Engineer: A tryptophan sits beside two aspartates on a strand of our target, a C2 domain-containing protein from Adineta steineri. The binder is an antibody Fv.

The target sequence is: MPTGTLEVIIAEGRRLKDKDTVGQSDPYVEIYLHHKYKQRTTTIQNTNDPVWNERFTFNLHPKDDTIHFDVYDSDVGGKDAIGNGKVKLKHVFDDGKFDDWVKLPAHLGLSNHGDIHVIMTFTPS

The starting design is: VH: QVQLVQSGAEVKKPGSSVKVSCKASGGTYIYHIDSWVRQAPGQGLEYLGYIIAVFGTTKYNEKFKGRVTITADKSTSTAYMELSSLRSEDTAVYYCAREEYDRDSGGITAYWGQGTMVTVSS VL: DVVMTQSPLSLPVTLGQPASISCRSSQSLEYDEDTQLLYWFQQRPGQSPRRLIYKASNRASGVPDRFSGSGSGTDFTLKISRVEAEDVGVYYCMQSIKGPSTFGQGTKLEIK

A model of the two together, with the target as the first chain:
């Protein structure tokens, strides 16, 4: 895997809770290449369709091949994520950019956990 | 609704440069990719490169190495493409295109400018 | 660069009949199990291109439901179930799996 700088914007989320779920969340996103070194967005209060527009920078090392996006509800006392998204970085290296909605997988066949809009660019070093 | 309006047609001599503008109006989304594509008379589409204004990042098709410069002015919502060292084979219609967020379609909607004819002749 | 090959290059069609355009890439356009980074554009005579299909099978906003896309990997198809007069133009496929983005040669659809 190449080395360089990955810039990441966490733009927004949508439908972060099933519409059958009562209430709104206080969502935030944790972003990491390795679970030990995480960055996070601010928390947006009382919405399942948050707008963050927050920018993060990561230094890539040769073994980094996936970036992770864990979405949490800060209203919930536990550390269980609303959903866990990921993007394989190969496409970002090959095209130089990523601009898409990252799915937050539902449990097998039960409900959607929404998605988040992520924009990334890779600059080789 | 985003509308992309390009600058007018140009006639240029070989060896000179051309700078085409693309002004966006409408839309509220601030994260977008501005791409440039050209089409020679009777030919297909050819990708030139892009800019991601929020990152300041550009990438160019290597075929045009050193001749294409893409810039953006966020304050005027205008992107620019400059092609230098013009040759007769650069005669084409030049289009700007914008990828812009659409919440219902999964984050990408493409809008195209009307095109700018650039004619290179002696 | 990823080479995109369309067939046919010329497609005369009778009004009201179906049309089918093939696009083949020199390498897989599959990003993940559900995502093919293949797009279809329509260029009517004298007009700018417009997007018809994104990610192989999704119709862009405002595109009539007679247009559909399918395919995966290296083989993709655009179908028009019943050709109408306004469908005359050139159709292009494009990949975005690897920069620079590249287009097929175009397929000219004409009413015969």
């Amino acid at each position: 895997m190449p080395t360089g700088t990955l810039e990441v914007i966490i733009a927004e989320g949508r439908r972060l809770k099933d519409k059958d779920t009562v209430g709104q969340s206080d969502p935030y996103v944790e972003i990491y290449l390795h679970h030990k070194y995480k960055q996070r967005t601010t928390t947006i209060q009382n919405t399942n369709d948050p707008v963050w527009n927050e920018r993060f920078t990561f230094n890539l090392h040769p073994k980094d091949d996936t970036i992770h996006f864990d979405v949490y509800d800060s209203d919930v006392g536990g550390k269980d994520a609303i959903g866990n998204g990921k993007v394989k970085l190969k496409h970002v290296f090959d095209d130089g950019k990523f601009d898409d909605w990252v799915k937050l997988p539902a449990h097998l066949g039960l409900s959607n956990h929404g998605d988040i809009h992520v924009i990334m660019t890779f600059t080789p070093s | 609704q985003v509308q992309l309006v390009q600058s007018g047609a140009e006639v240029k001599k070989p060896g000179s440069s051309v700078k085409v503008s693309c002004k966006a109006s409408g839309g509220t989304y601030i994260y977008h990719i501005d791409s440039w594509v050209r089409q020679a008379p009777g030919q297909g589409l050819e990708y030139l490169g892009y800019i991601i204004a929020v990152f300041g990042t550009t990438k160019y098709n290597e075929k045009f190495k050193g001749r294409v410069t893409i810039t953006a002015d966020k304050s005027t919502s205008t992107a620019y493409m400059e092609l230098s060292s013009l040759r007769s084979e650069d005669t084409a219609v030049y289009y700007c295109a914008r990828e812009e967020y659409d919440r219902d379609s999964g984050g990408i909607t493409a809008y195209w400018g009307q095109g700018t004819m650039v004619t290179v002749s002696s | 660069d990823v080479v995109m090959t369309q067939s046919p290059l010329s497609l005369p069609v009778t009004l009201g009949q179906p049309a089918s355009i093939s696009c083949r890439s020199s390498q897989s356009l599959e990003y993940d199990e559900d995502t093919q980074l293949l797009y279809w554009f329509q260029q009517r005579p004298g007009q700018s291109p417009r997007r018809l299909i994104y990610k192989a099978s999704n119709r862009a906003s405002g595109v009539p439901d007679r247009f559909s896309g399918s395919g995966s990997g290296t083989d993709f198809t655009l179908k028009i179930s019943r050709v109408e007069a306004e469908d005359v133009g050139v159709y292009y496929c494009m990949q975005s799996i690897k920069g620079p983005s590249t287009f097929g040669q175009g397929t000219k659809l004409e009413i015969k």

Analyst: Every structure here is computed, and each replacement's effect is inferred from the predicted interface, not measured. Numbering is sequential along each chain. Binder residues carry VH or VL; all others belong to the target.

Engineer: The first step is VH F55T+Y101N. VH Phe55 lies across Glu7, Ile9, Arg55, Ile119, Met120 and Thr121, while VH Tyr101 meets Glu12, Trp101 and His117. Does the pair do anything to binding?

Analyst: Not really, it's predicted to be neutral, so the start remains the incumbent. VH Thr55 reaches only Glu7 and Ile9, while VH Asn101 hydrogen-bonds to Asp99 and, through its backbone, Trp101. New bonds may offset lost packing, but the effects aren't separated.

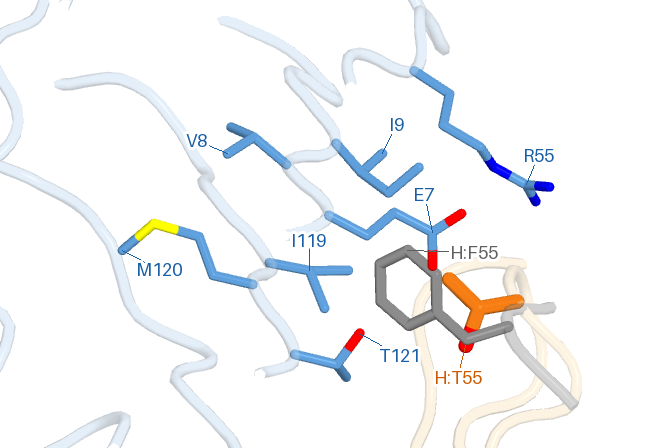
VH F55T near target Glu7, Ile9 and Ile119, with the old side chain gray, the new one orange and target residues blue. Here and below, any dashes link polar atoms that lie close in one sampled model; the text goes by what most predictions agree on, which may be fewer bonds.

Engineer: VH Y31E replaces a ring resting against Ile9, Ala11, Asn53 and Ile119. Does it favour binding or disfavour it?

Analyst: It strongly disfavours predicted binding, and no reliable pose emerges. A carboxylate probably pays heavily for shedding water against this largely nonpolar patch.

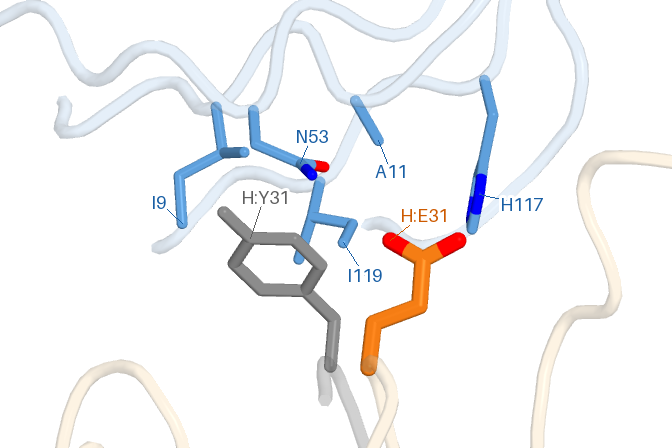
VH Y31E, laid onto the earlier design's pose, near target Ile9, Ala11, Asn53 and Ile119.

Engineer: Evaluate VH Y101R, at the tyrosine touching Glu12, Trp101 and His117.

Analyst: Predicted affinity increases greatly, making this the incumbent. VH Arg101 still contacts Trp101 and His117, and adds salt bridges to Asp99 and Asp100 and a hydrogen bond to Asp99's backbone. Its long, positively charged side chain seems to suit aromatic and acidic neighbours alike.

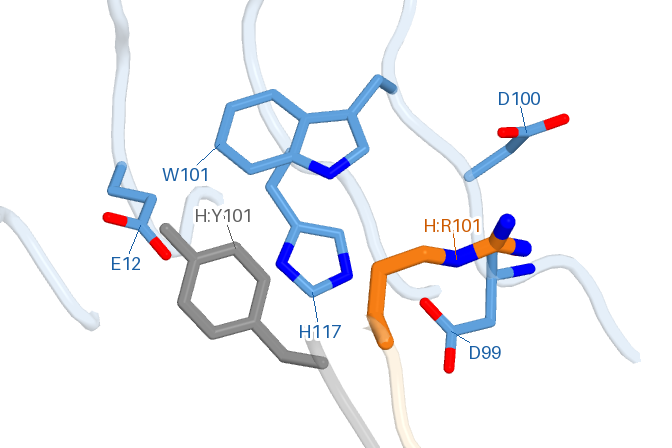
VH Y101R among target Asp99, Asp100, Trp101 and His117.

Engineer: VL Tyr31 leans on His91 and Phe98. Should VL Y31W be adopted or avoided?

Analyst: Avoided, as modelled binding drops sharply. VL Trp31 keeps both neighbours and adds a backbone hydrogen bond to His91, but VH Arg101 loses its Asp99 salt bridge. The larger ring may shift the fit, though the contacts hardly explain so large a loss.

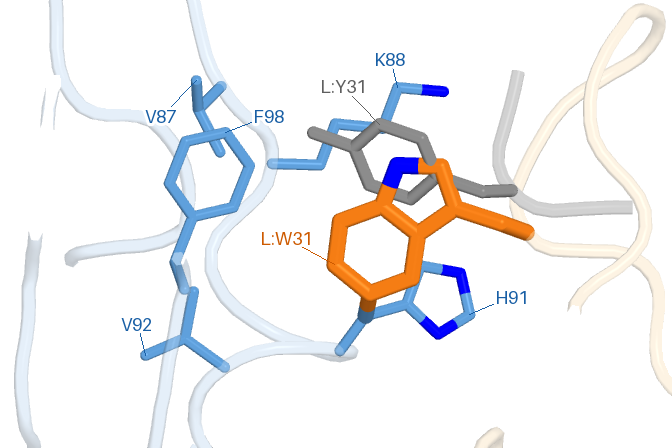
VL Y31W beside target His91 and Phe98.

Engineer: VH R101G + VL Y31W changes that same tyrosine and removes the arginine spanning Asp99, Asp100, Trp101 and His117. Would you expect a more or less stable complex?

Analyst: I'd expect a much less stable one than the incumbent's. VH Gly101 only grazes His117, VL Trp31 lies against Val87, Lys88 and His91, and VH Glu99 approaches the like-charged Asp99. The tryptophan alone is already costly, so glycine's share is unclear.

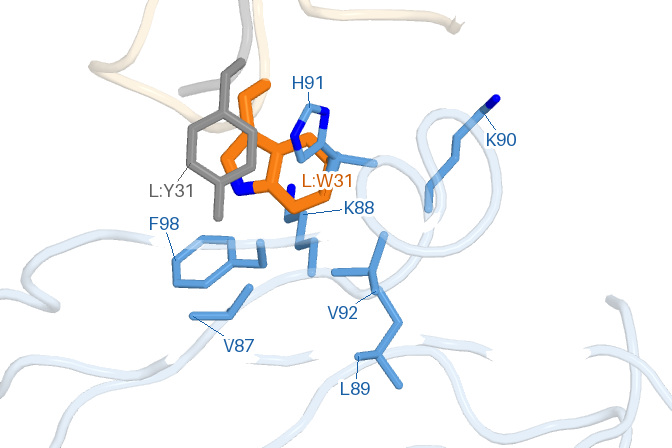
VL Y31W with target Val87, Lys88, His91 and Phe98.

Engineer: VH Ile52 touches Lys97. Does the VH I52V variant lose or gain affinity?

Analyst: It gains predicted affinity and becomes the incumbent. VH Val52 still touches Lys97, while VH Val54 loses a backbone hydrogen bond to Arg55. Those contacts don't explain the gain.

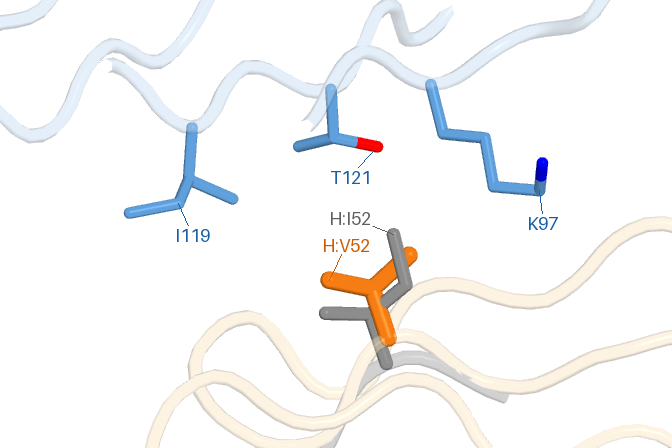
VH I52V near target Lys97, Ile119 and Thr121.

Engineer: VH Tyr31 covers Ile9, Ala11 and Ile119 and now hydrogen-bonds to Asn53. Does VH Y31T change binding at all?

Analyst: Not appreciably in the prediction, so tyrosine stays. VH Thr31 retains only Ile119, and VH Tyr29 lets go of His117. Since the ring is dispensable, glutamate's penalty here probably comes from its charge.

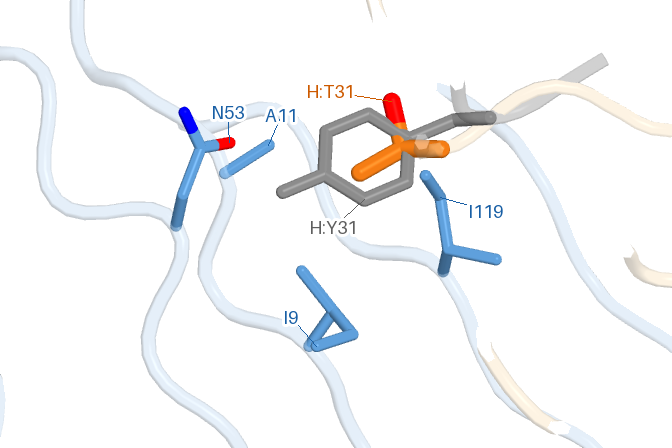
VH Y31T facing target Ile9, Ala11, Asn53 and Ile119.

Engineer: VH Gly106 just brushes Arg14 and Trp101. Does VH G106D favour binding or disfavour it?

Analyst: Neither, the prediction suggests, and it isn't kept. VH Asp106 forms salt bridges with Arg14 and Lys103 but sits near Asp115, and VH Arg101 loses its bridge to Asp99. Gains and penalties may cancel on this surface of mixed charge.

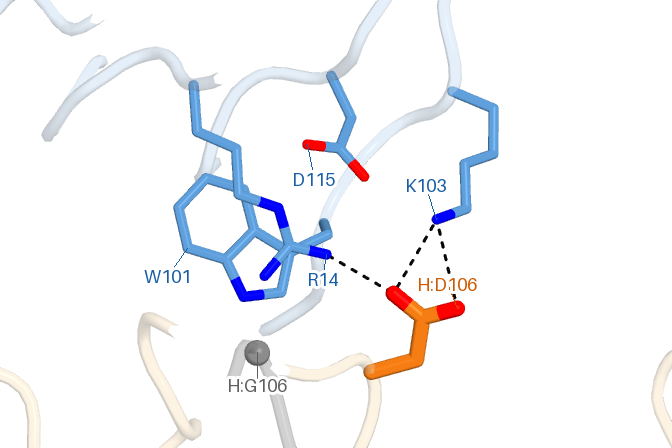
VH G106D among target Arg14, Trp101, Lys103 and Asp115.

Engineer: VH Tyr50 rests on Lys97 and hydrogen-bonds to Asp95's backbone, while VL Lys55 forms a salt bridge with Asp100. Evaluate VH Y50W + VL K55N.

Analyst: Computed affinity decreases, so the incumbent stands. VH Trp50 covers Gly96 and Lys97 without the hydrogen bond, VL Asn55 finds no lasting partner, and VH Arg101 loses its Asp99 bridge. This step alone can't apportion the loss.

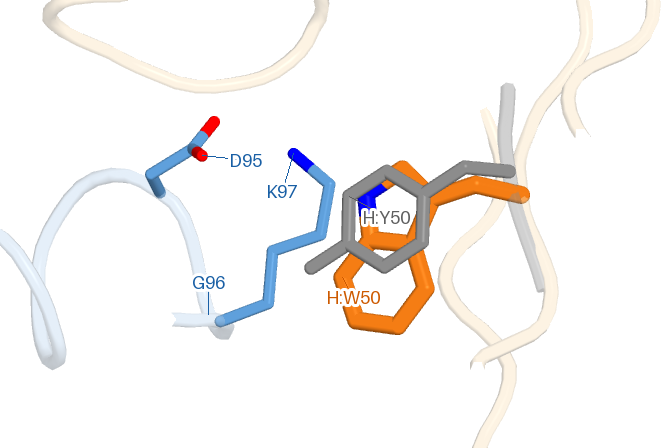
VH Y50W beside target Asp95, Gly96 and Lys97.

Engineer: Should we take or avoid VL K55N alone, at the lysine paired with Asp100?

Analyst: Avoid it, because predicted binding drops. VL Asn55 again makes no stable contact, and both salt bridges go. Asparagine, short and neutral, apparently can't serve this acidic patch, which could account for the previous result too.

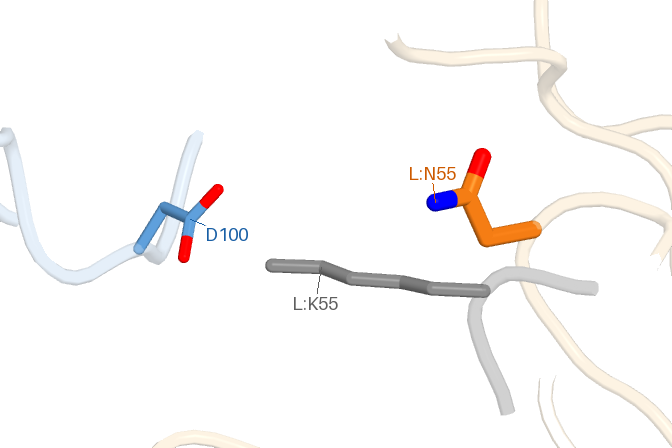
VL K55N opposite target Asp100.

Engineer: VH Asp102 skims Trp101, and VL Tyr31 contacts His91 and Phe98. Would you expect VH D102R + VL Y31L to stabilise or destabilise the complex?

Analyst: I'd expect it to stabilise the complex, and both replacements join the incumbent. VL Leu31 keeps His91, while VH Arg102 only skims Arg14 and Trp101. Nearby, VH Arg101 gains a backbone hydrogen bond to Trp101, and VH Arg103 bonds to Pro50's backbone. A better-seated VH loop or less bulk beside His91 could be responsible, but neither replacement is isolated.

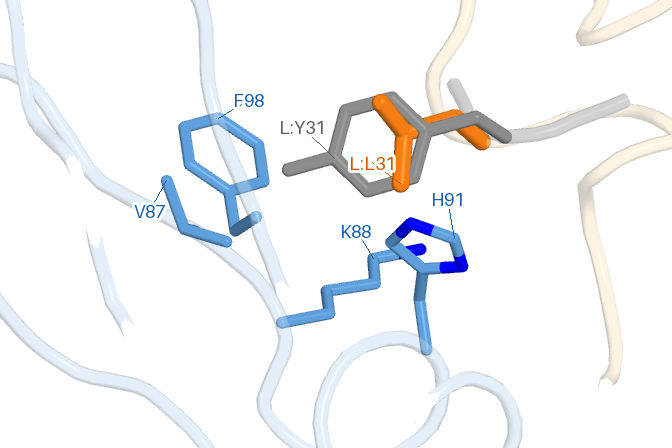
VL Y31L near target Val87, Lys88, His91 and Phe98.

Engineer: VH Phe55 spans Glu7 to Ile9, Arg55, and Ile119 to Thr121, and VH Lys59 hydrogen-bonds to Asp94's backbone. Does VH F55R+K59L gain or lose affinity?

Analyst: It loses a great deal of predicted affinity and is set aside. Without a dependable pose, there are no new contacts to interpret.

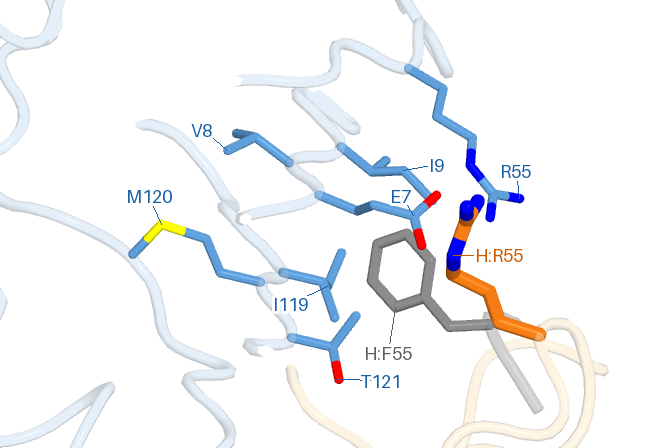
VH F55R from the paired variant, laid onto the earlier design's pose, near target Ile9, Arg55 and Ile119.

Engineer: Does VH F55R by itself, on that same patch, do anything to binding?

Analyst: Yes, it severely weakens modelled binding, again leaving the pose uncertain. This replacement suffices for a large loss, probably because it puts positive charge against Ile9 and Ile119, close to the target's own Arg55.

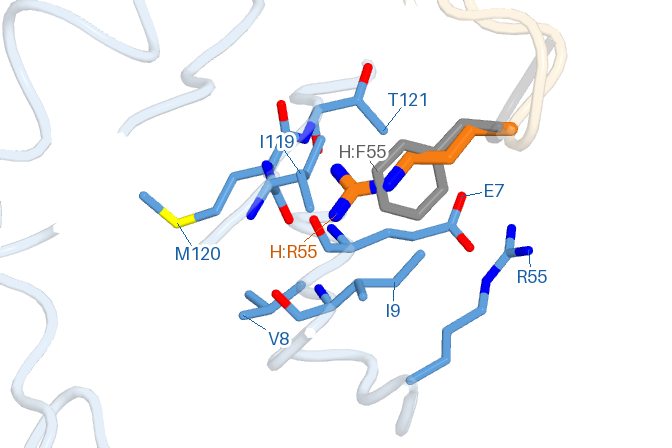
VH F55R, laid onto the earlier design's pose, near target Glu7, Ile9, Arg55 and Ile119.

Engineer: And does VH F55L, replacing the same ring, favour binding or disfavour it?

Analyst: Neither, as modelled, so phenylalanine remains. VH Leu55 touches Glu7, Ile9, Arg55 and Thr121, and VH Val52 now reaches Thr121 too. A smaller nonpolar side chain appears sufficient.

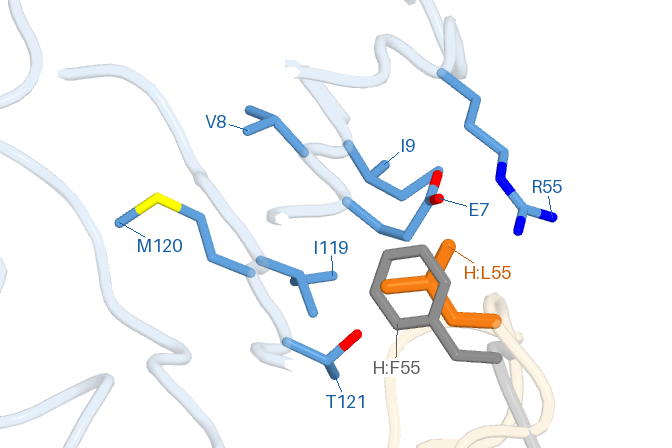
VH F55L over target Glu7, Ile9, Arg55 and Thr121.

Engineer: Evaluate VH Y50W alone, where tyrosine meets Lys97 and Asp95's backbone.

Analyst: There's no discernible effect on predicted affinity, and the incumbent holds. VH Trp50 keeps Lys97 and exchanges the hydrogen bond for contact with Gly96, seemingly an even trade. That fits VL K55N causing their joint loss.

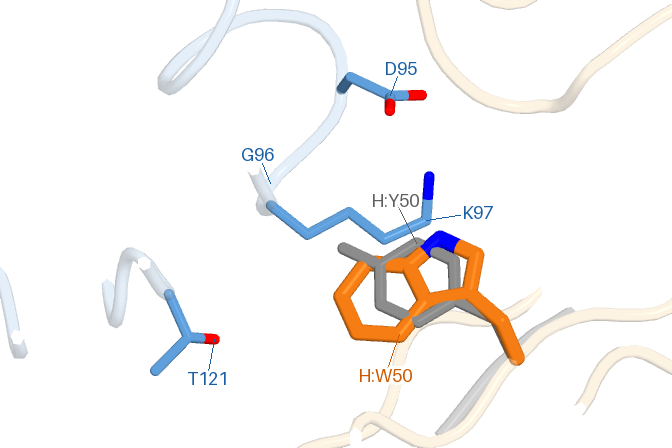
VH Y50W with target Asp95, Gly96, Lys97 and Thr121.

Engineer: VH Arg103 forms a salt bridge with Glu12, touches Asp49 and Trp101, and hydrogen-bonds to the backbones of Gly13, Asp49 and Pro50. Its own backbone bonds to Arg14. Should VH R103H be adopted or avoided?

Analyst: It's predicted to be neutral, so arginine stays. VH His103 hydrogen-bonds to Glu12 and keeps contact with Arg14, Asp49 and Trp101. Arginine's extra polar bonds may add little because water competes for them.

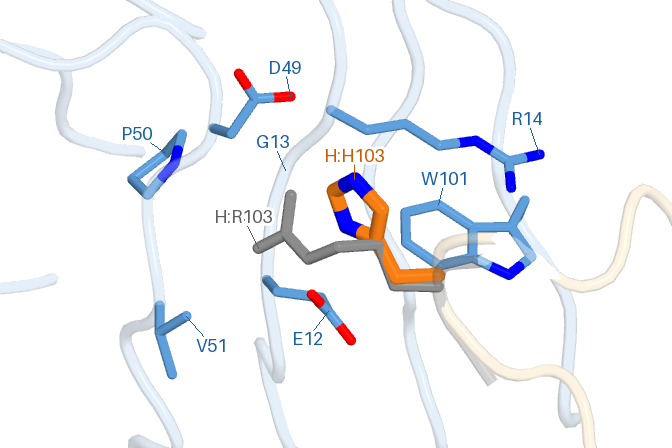
VH R103H among target Glu12, Arg14, Asp49 and Trp101.

Engineer: VL Ile97 hydrogen-bonds to His91 through its backbone. Would you expect VL I97H to alter the complex's stability?

Analyst: No, expected stability stays about the same, and it isn't carried forward. VL His97 makes the same bond, which presumably depends little on the side chain.

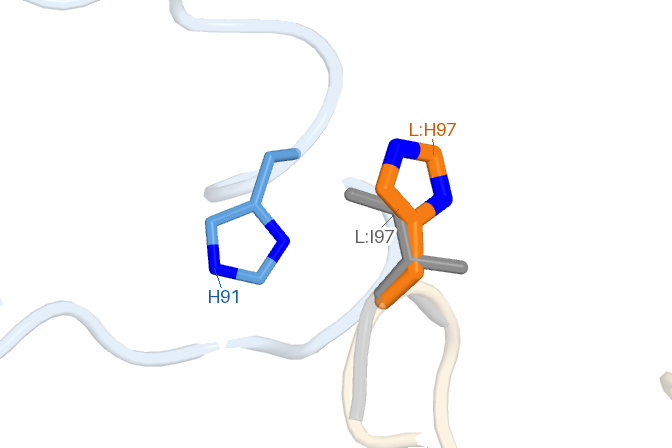
VL I97H beside target His91.

Engineer: Which design ranks best overall?

Analyst: The one carrying VH I52V+Y101R+D102R and VL Y31L. Its predicted binding is far better than the start's, and its interface is confidently modelled.

Its sequence is: VH: QVQLVQSGAEVKKPGSSVKVSCKASGGTYIYHIDSWVRQAPGQGLEYLGYIVAVFGTTKYNEKFKGRVTITADKSTSTAYMELSSLRSEDTAVYYCAREERRRDSGGITAYWGQGTMVTVSS VL: DVVMTQSPLSLPVTLGQPASISCRSSQSLELDEDTQLLYWFQQRPGQSPRRLIYKASNRASGVPDRFSGSGSGTDFTLKISRVEAEDVGVYYCMQSIKGPSTFGQGTKLEIK

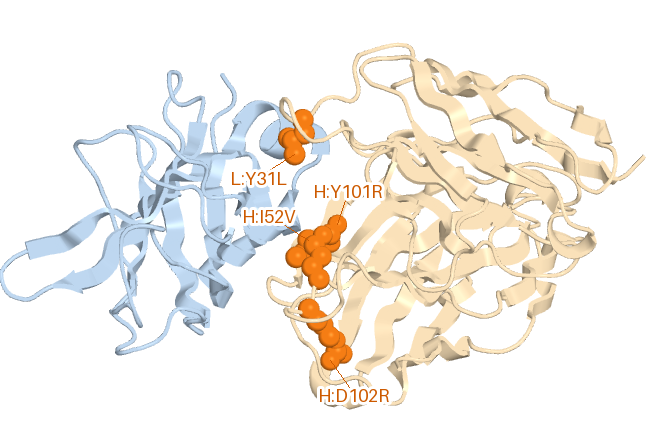
The final complex, with the target pale blue, the binder pale orange and side chains that differ from the start as orange spheres.

Engineer: So what does this target want from a binder?

Analyst: The predictions favour long, positive side chains facing Asp99 and Asp100, namely VH Arg101 and VL Lys55. Over Ile9 and Ile119 they favour uncharged ones, with latitude in size: tyrosine or threonine at VH 31, and phenylalanine or leucine at VH 55. Beside Lys97, valine beats isoleucine at VH 52, and VH 50 accepts tyrosine or tryptophan. VH 103 can meet Glu12 with arginine or histidine. Against His91, VL Leu31 is favoured, at least together with VH Arg102.

They argue against putting charge on the nonpolar patch, as VH Glu31 or VH Arg55 would, against bulky tryptophan at VL 31, and against giving up VL Lys55's salt bridge.